# Minibinder interface with a Bacillales thiol:disulfide oxidoreductase

Target sequence: MKRWVLLTVLIGMVAWVMYDTFREQEDSYVIIDQGEEADEDFETGLSPGDQAPNFELETMSGETIRLSDYRGERVILNFWATWCPPCRAEMPDMQEIHEDADADVEIIAVNTTNSETSIENVEEFVDELQLTFPIPLDTSAEVANEYLVQVMPTTYFIDREGRVDRVAYGALNHDLFLQRVEEME

Starting binder: SPAMLLALLAEAIEIVATGSKDKPRIRRLLRLTREEIERVRREIRMRKVEFRKHGGPKRVRIRRAIRFAKRQLATLEMLEEIVIILLNQ

Co-folded model of the target and the binder:
Amino acid sequence: MKRWVLLTVLIGMVAWVMYDTFREQEDSYVIIDQGEEADEDFETGLSPGDQAPNFELETMSGETIRLSDYRGERVILNFWATWCPPCRAEMPDMQEIHEDADADVEIIAVNTTNSETSIENVEEFVDELQLTFPIPLDTSAEVANEYLVQVMPTTYFIDREGRVDRVAYGALNHDLFLQRVEEME
Amino acid sequence: SPAMLLALLAEAIEIVATGSKDKPRIRRLLRLTREEIERVRREIRMRKVEFRKHGGPKRVRIRRAIRFAKRQLATLEMLEEIVIILLNQ
Repeated sequence: MKRWVLLTVLIGMVAWVMYDTFREQEDSYVIIDQGEEADEDFETGLSPGDQAPNFELETMSGETIRLSDYRGERVILNFWATWCPPCRAEMPDMQEIHEDADADVEIIAVNTTNSETSIENVEEFVDELQLTFPIPLDTSAEVANEYLVQVMPTTYFIDREGRVDRVAYGALNHDLFLQRVEEME
Repeated sequence: SPAMLLALLAEAIEIVATGSKDKPRIRRLLRLTREEIERVRREIRMRKVEFRKHGGPKRVRIRRAIRFAKRQLATLEMLEEIVIILLNQ
């Protein structure tokens, strides 16, 4: 019995390693001409379970950010402005999460650029707080409008399939951010 | 590496299947398993350093590599326990 139990476990471990390695290799290649509906979900919206609307924005450094590039990752999607004191208050907590690889979540911090007096205010804010997570600039308000952002900050928690898990209004702290992330899949 | 992990598992399977009580062989397997554990731990640390150098979507690939390495590490730690059991028979 003891030998047969050990053999069964070891063979199962081999099978697991082979499966895991095969799965990892398949995930390493992205083809630009994949169908637009590779996912199982057809309904786009902002309610829990809906596919979060995709967007494409540029950061201050010129990098292009697409929500759809984050499939497989949990996402904290945050909408903020420099004139928003509670937005400023939560930035250090988001920065701490961003620097922690073990938090297993990615941060996208969309600046409502149409509401800013100047882009220089955003640059100064980012530099002062030493922020390194992506800050896409919503200069046209198109993304903020699509996400129905009326309160600053607004935070959407998006699961690994790109679906909305929940929305939070108002500032969060480090532990509450992570609690919300852990509550989703 | 998955190839090294599979090689270590294959050695453990042969020891168990043949009923071998060759303690020098089992100790060698334990040493090699522990060496691979440490190599994978170093890989994870290196990738965490690289992770901090990037913002945006490039981090997605690095995070996936870290998760993959952590799964390998968990399997290696299970193998280490099994090899310790074999050694103490």

All structures and changes in binding described here were predicted by computation, and none was measured.

## Helix 1 and the arginines of helix 3

Trial 1, A17D in binder helix 1, was predicted to be neutral. Alanine had formed a backbone hydrogen bond to target R3, whereas aspartate only grazed target L7. That bond seemed dispensable, and the starting design remained the parent.

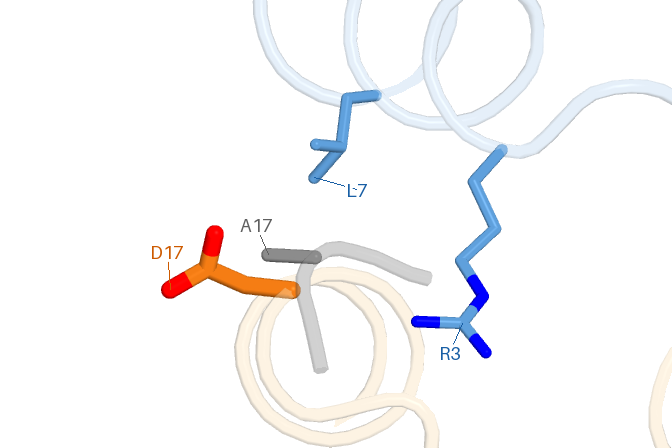
A17D near target R3 and L7, with the old side chain gray, the new one orange and target residues blue. Throughout, dashed lines are the polar contacts of just the one model drawn; only those that persist from model to model count as bonds in the text.

Trial 2 combined L6M in helix 1 with R67V in helix 3, for no predicted change. Methionine kept leucine's contacts with target V14, V17 and M18. Valine gave up salt bridges to target E73 and D104, but also removed a positive charge near target R160. Binder R63 picked up D104, possibly compensating.

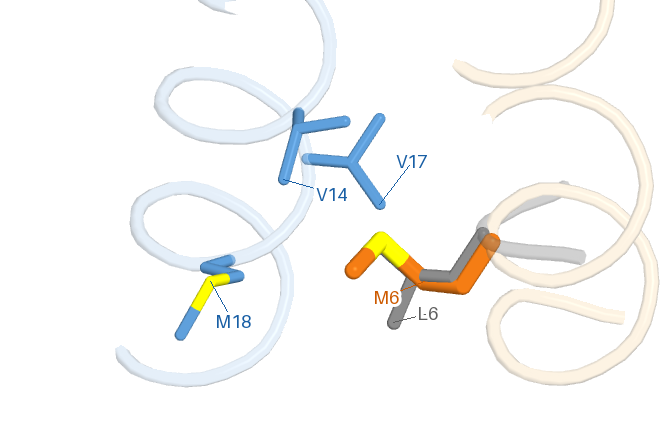
L6M beside target V14, V17 and M18.

Trial 3, L5M, left the modelled interaction about as strong as before. Both hydrophobic side chains rested against target V17.

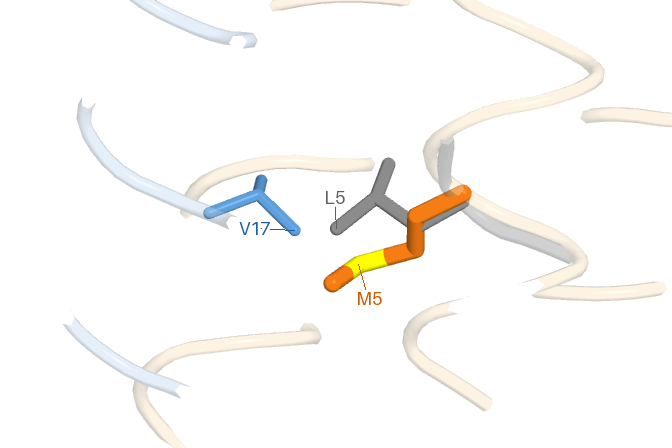
L5M beside target V17.

In trial 4, A17V with R59M was predicted to be neutral. Valine kept the bond to target R3 and added contact with L7. In helix 3, R59 had hydrogen-bonded to target H98 and formed a salt bridge with E106; methionine instead lay against H98 and P134. Nonpolar contact may have offset the lost polar bonds.

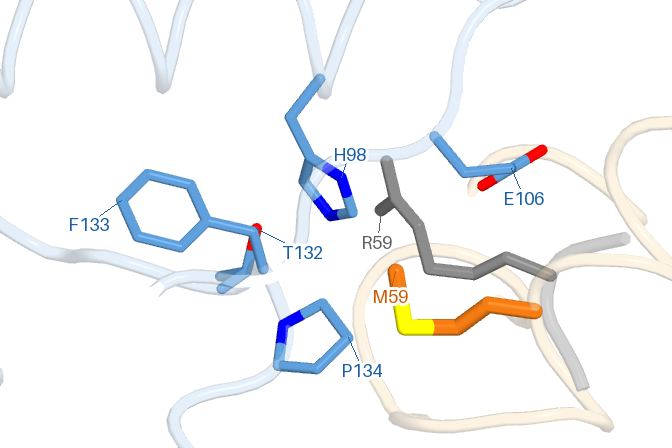
R59M among target H98, E106, T132, F133 and P134.

Trial 5, I13K in helix 1, brought neither a predicted gain nor a loss. Isoleucine had touched target L7 and L10, and lysine retained only L7, presumably through its aliphatic stem.

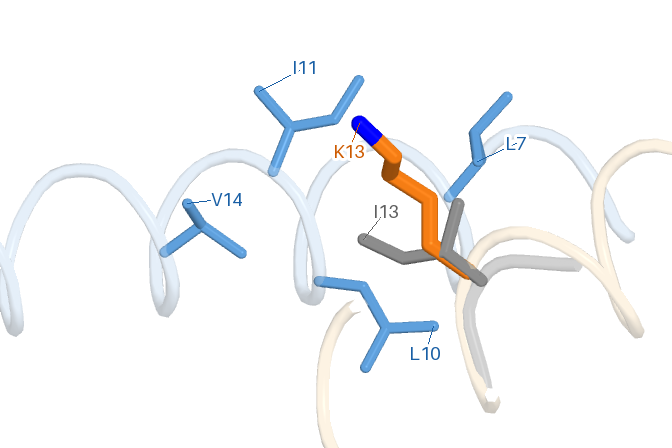
I13K near target L7, L10, I11 and V14.

Trial 6 paired L5P with L9M and was predicted to be neutral. Proline lost contact with target V17, but M9 reached that residue while keeping target M13 and V14. Binder T75 also met V17, so the patch stayed covered. The parent was still the starting design.

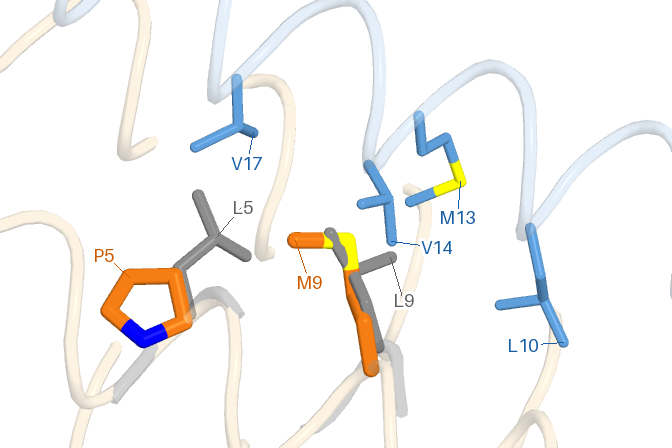
L9M and L5P near target L10, M13, V14 and V17.

## Helix 2 and the hydrophobic faces of helices 1 and 3

Trial 7, K48F in helix 2, was predicted to be beneficial and became the parent. A salt bridge to target D102 gave way to nonpolar contact with target A101. Covering that small side chain may have been worth more here than the ion pair.

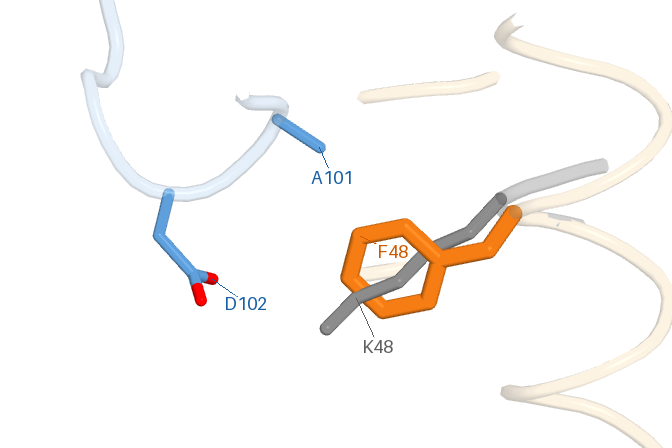
K48F beside target A101 and D102.

Trial 8, L76A in helix 3, made no appreciable difference to predicted binding and was not kept. Neither side chain made lasting contact with the target.

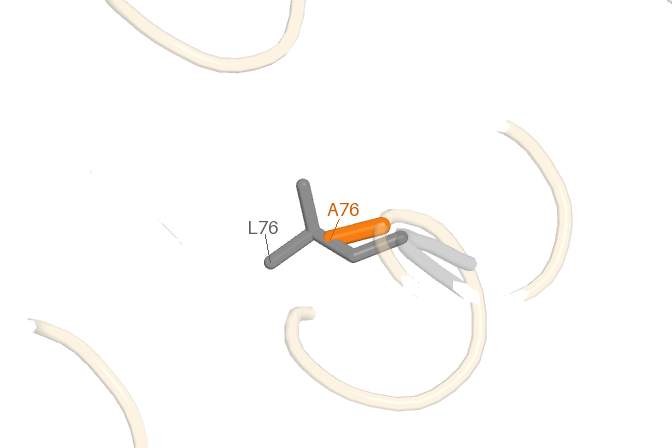
L76A, with no target residue close enough to show.

Trial 9 combined L9F with R64E, and the modelled interaction got much weaker. Phenylalanine added target L10 to leucine's contacts with M13 and V14. In helix 3, R64 had lain against target E24 and I31 and paired with E73; glutamate lost these contacts and put a negative charge near E24. Binder V60 also lost target Y70, and binder R67 its bridge to E73. Repulsion was a plausible cause, though neither mutation was isolated.

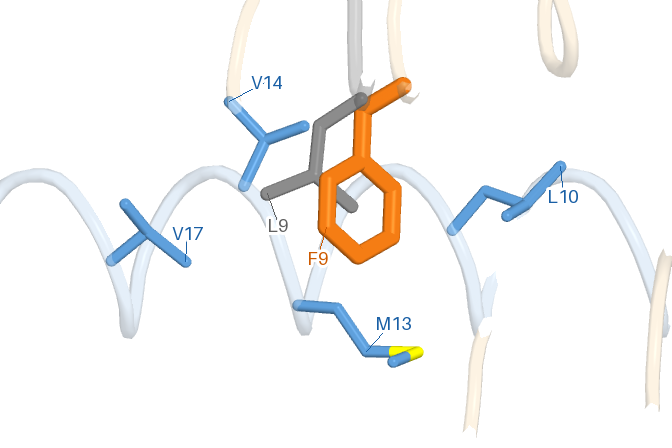
L9F among target L10, M13, V14 and V17.

Trial 10, L9Y with Q89F, gave a predicted loss. Tyrosine also added target L10, while F89, at the binder's C terminus, settled against target L6, which glutamine had only brushed. The same V60 and R67 contacts disappeared as in trial 9. A ring at position 9 may have shifted the binder, although the accompanying mutations left this uncertain.

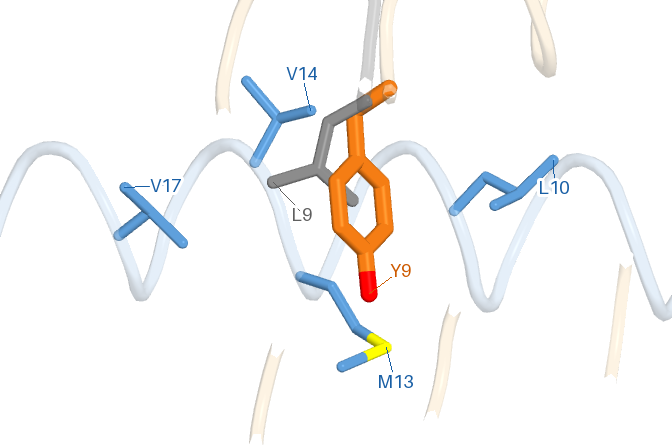
L9Y among target L10, M13, V14 and V17.

With trial 11, F51L in helix 2, the modelled interaction got stronger, and this design became the parent. Both residues touched target A101, so the differences lay elsewhere. Binder R63 gained contact with target E73 and a salt bridge to D104, and binder R64 reached target S28, while binder R59 lost one hydrogen bond to H98. The smaller leucine may have let helix 3 settle more favorably.

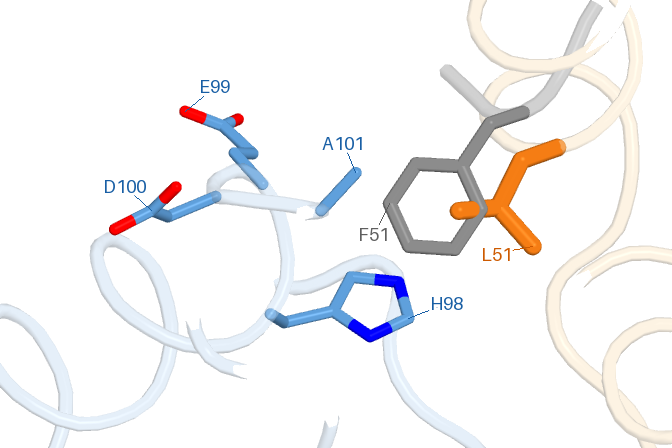
F51L beside target H98, E99, D100 and A101.

## Helix 3 and the neighboring positions of helix 2

Trial 12, R59H, was predicted to be deleterious. Histidine still touched target H98 but lost the hydrogen bond to its backbone and the salt bridge to E106. Binder L51 and P57 also lost target A101 and Y70, respectively. Since methionine had been tolerated alongside A17V, reach and flexibility may have mattered as well as charge.

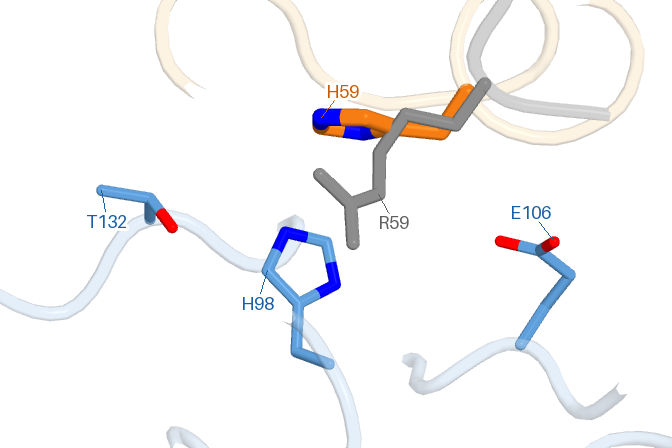
R59H near target H98, E106 and T132.

Trial 13, I82K in helix 3, was neutral in the prediction and was not retained. Contact moved from target L10 to target L6, and binder I13 regained target L7. The lysine stem apparently served well enough on this hydrophobic surface.

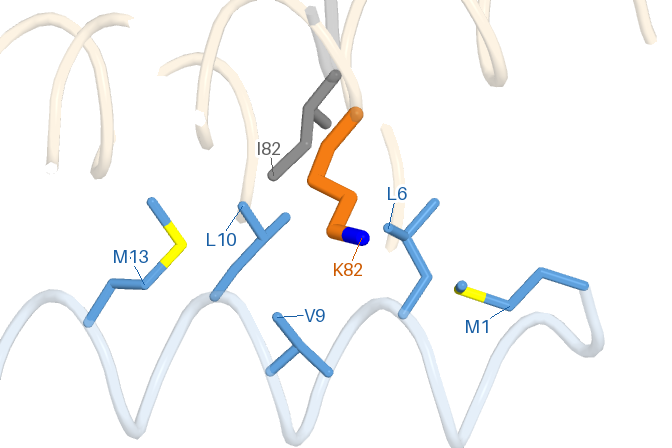
I82K near target M1, L6, V9, L10 and M13.

In trial 14, R59F weakened the modelled interaction. The ring touched target H98, T132, F133 and P134 but could not replace arginine's polar bonds. Binder F48 and L51 both lost target A101, and binder P57 lost Y70. Broader local contact seemed to come at the expense of the surrounding fit.

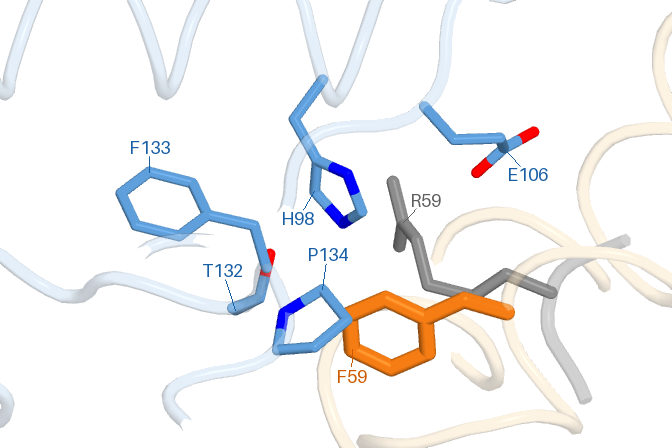
R59F among target H98, E106, T132, F133 and P134.

Trial 15 combined P24V in helix 2 with K58P in helix 3, for a predicted gain, and both mutations entered the parent. Position 24 stayed clear of the target, and P58 only skimmed target E63, where lysine had made no lasting contact. Contacts did not explain the result. Proline often suits the start of a helix, so local shape may have contributed, but neither mutation could be credited alone.

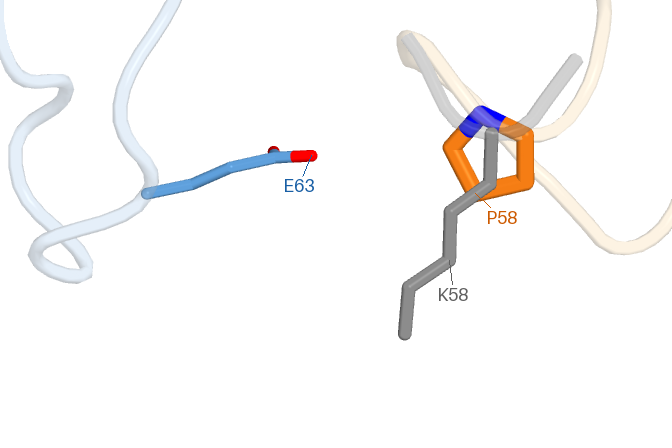
K58P near target E63.

Trial 16 tested L76A on this new parent and was predicted to be neutral. The position again lay outside the interface, and leucine was retained.

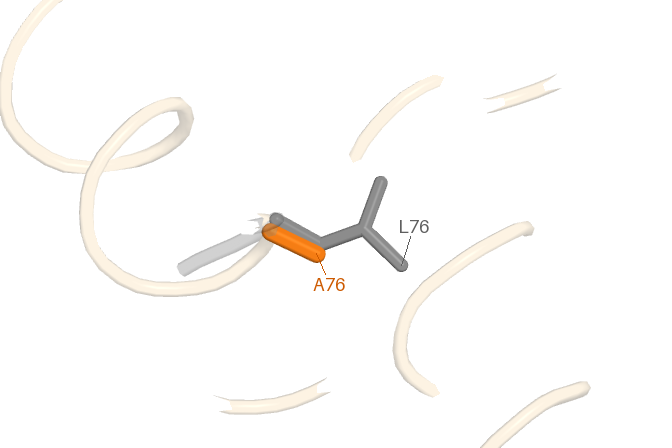
L76A, with no target residue within drawing range.

Trial 17, R59E, produced a large predicted loss. Glutamate hydrogen-bonded to target H98 but replaced the salt bridge to E106 with a clash of negative charges. The L51 and P57 contacts were lost too, as with histidine and phenylalanine. Added repulsion probably explained the greater penalty.

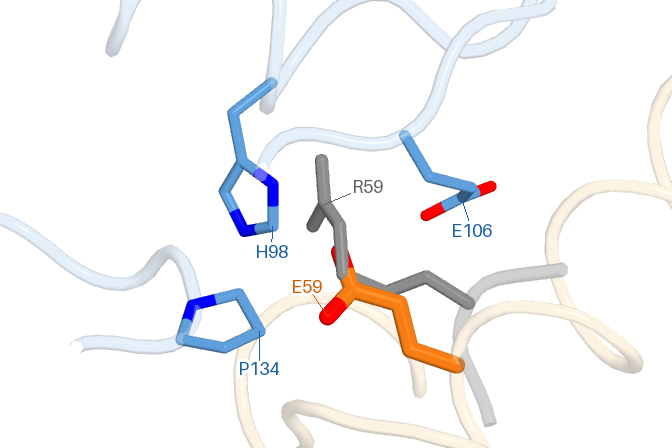
R59E near target H98, E106 and P134.

Trial 18, F48K, was predicted to be beneficial and was kept. Lysine held on to target A101 while restoring the salt bridge to D102. Binder R63 also gained a hydrogen bond to the backbone of target V105, and binder R64 touched target I31. This reversed trial 7, but in a parent now carrying F51L, P24V and K58P. Here lysine made both the nonpolar and the ionic contact, which may explain the changed preference.

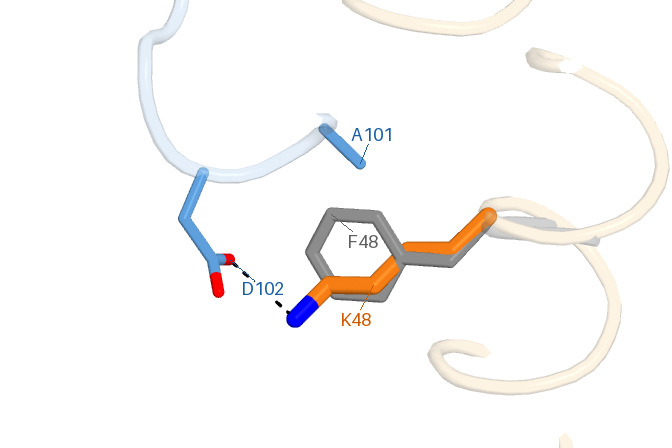
F48K beside target A101 and D102.

## What the target wants from a binder

The best design came from trial 18 and differed from the start by P24V, F51L and K58P. Its predicted binding was far stronger, and its interface was modelled with confidence.

Final binder: SPAMLLALLAEAIEIVATGSKDKVRIRRLLRLTREEIERVRREIRMRKVELRKHGGPPRVRIRRAIRFAKRQLATLEMLEEIVIILLNQ

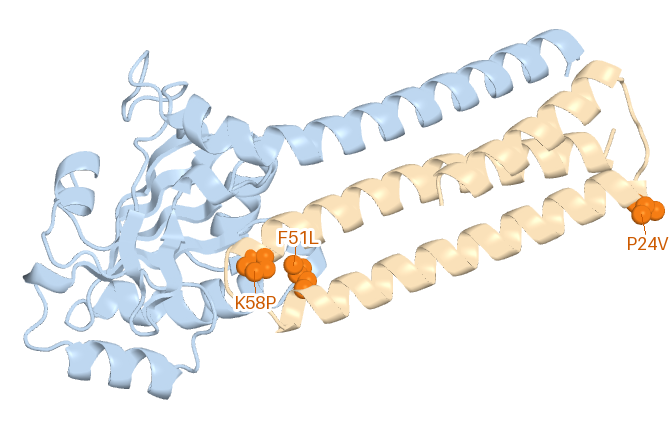
The final complex, with the target pale blue, the binder pale orange and side chains that differ from the start as orange spheres.

Along the target's N-terminal helix, from L6 to M18, the predictions favored a largely aliphatic binder face, supplied by L5, L6, L9, A12, I13, V16, M78 and I82. This face tolerated methionine at 5, 6 and 9, and lysine at 13 or 82. Both designs with an aromatic residue at 9 fared worse, though each carried a second mutation.

Against the target's acidic residues, the predictions favored long, positively charged side chains. Binder R59 and R63 paired with target E106, R63 and R67 with D104, R64 and R71 with E24, and K48 and K70 with D102. Of these, R67 appeared replaceable. Nonpolar support came from binder P57 and V60 against target Y70, and binder F68 against target T21. Beside target A101, leucine was preferred to phenylalanine at binder position 51, while the choice at 48 depended on the surrounding sequence.

The predictions argued most clearly against a negative charge at binder position 59, and against rings there as well. An acidic residue at 64 was probably also one to avoid.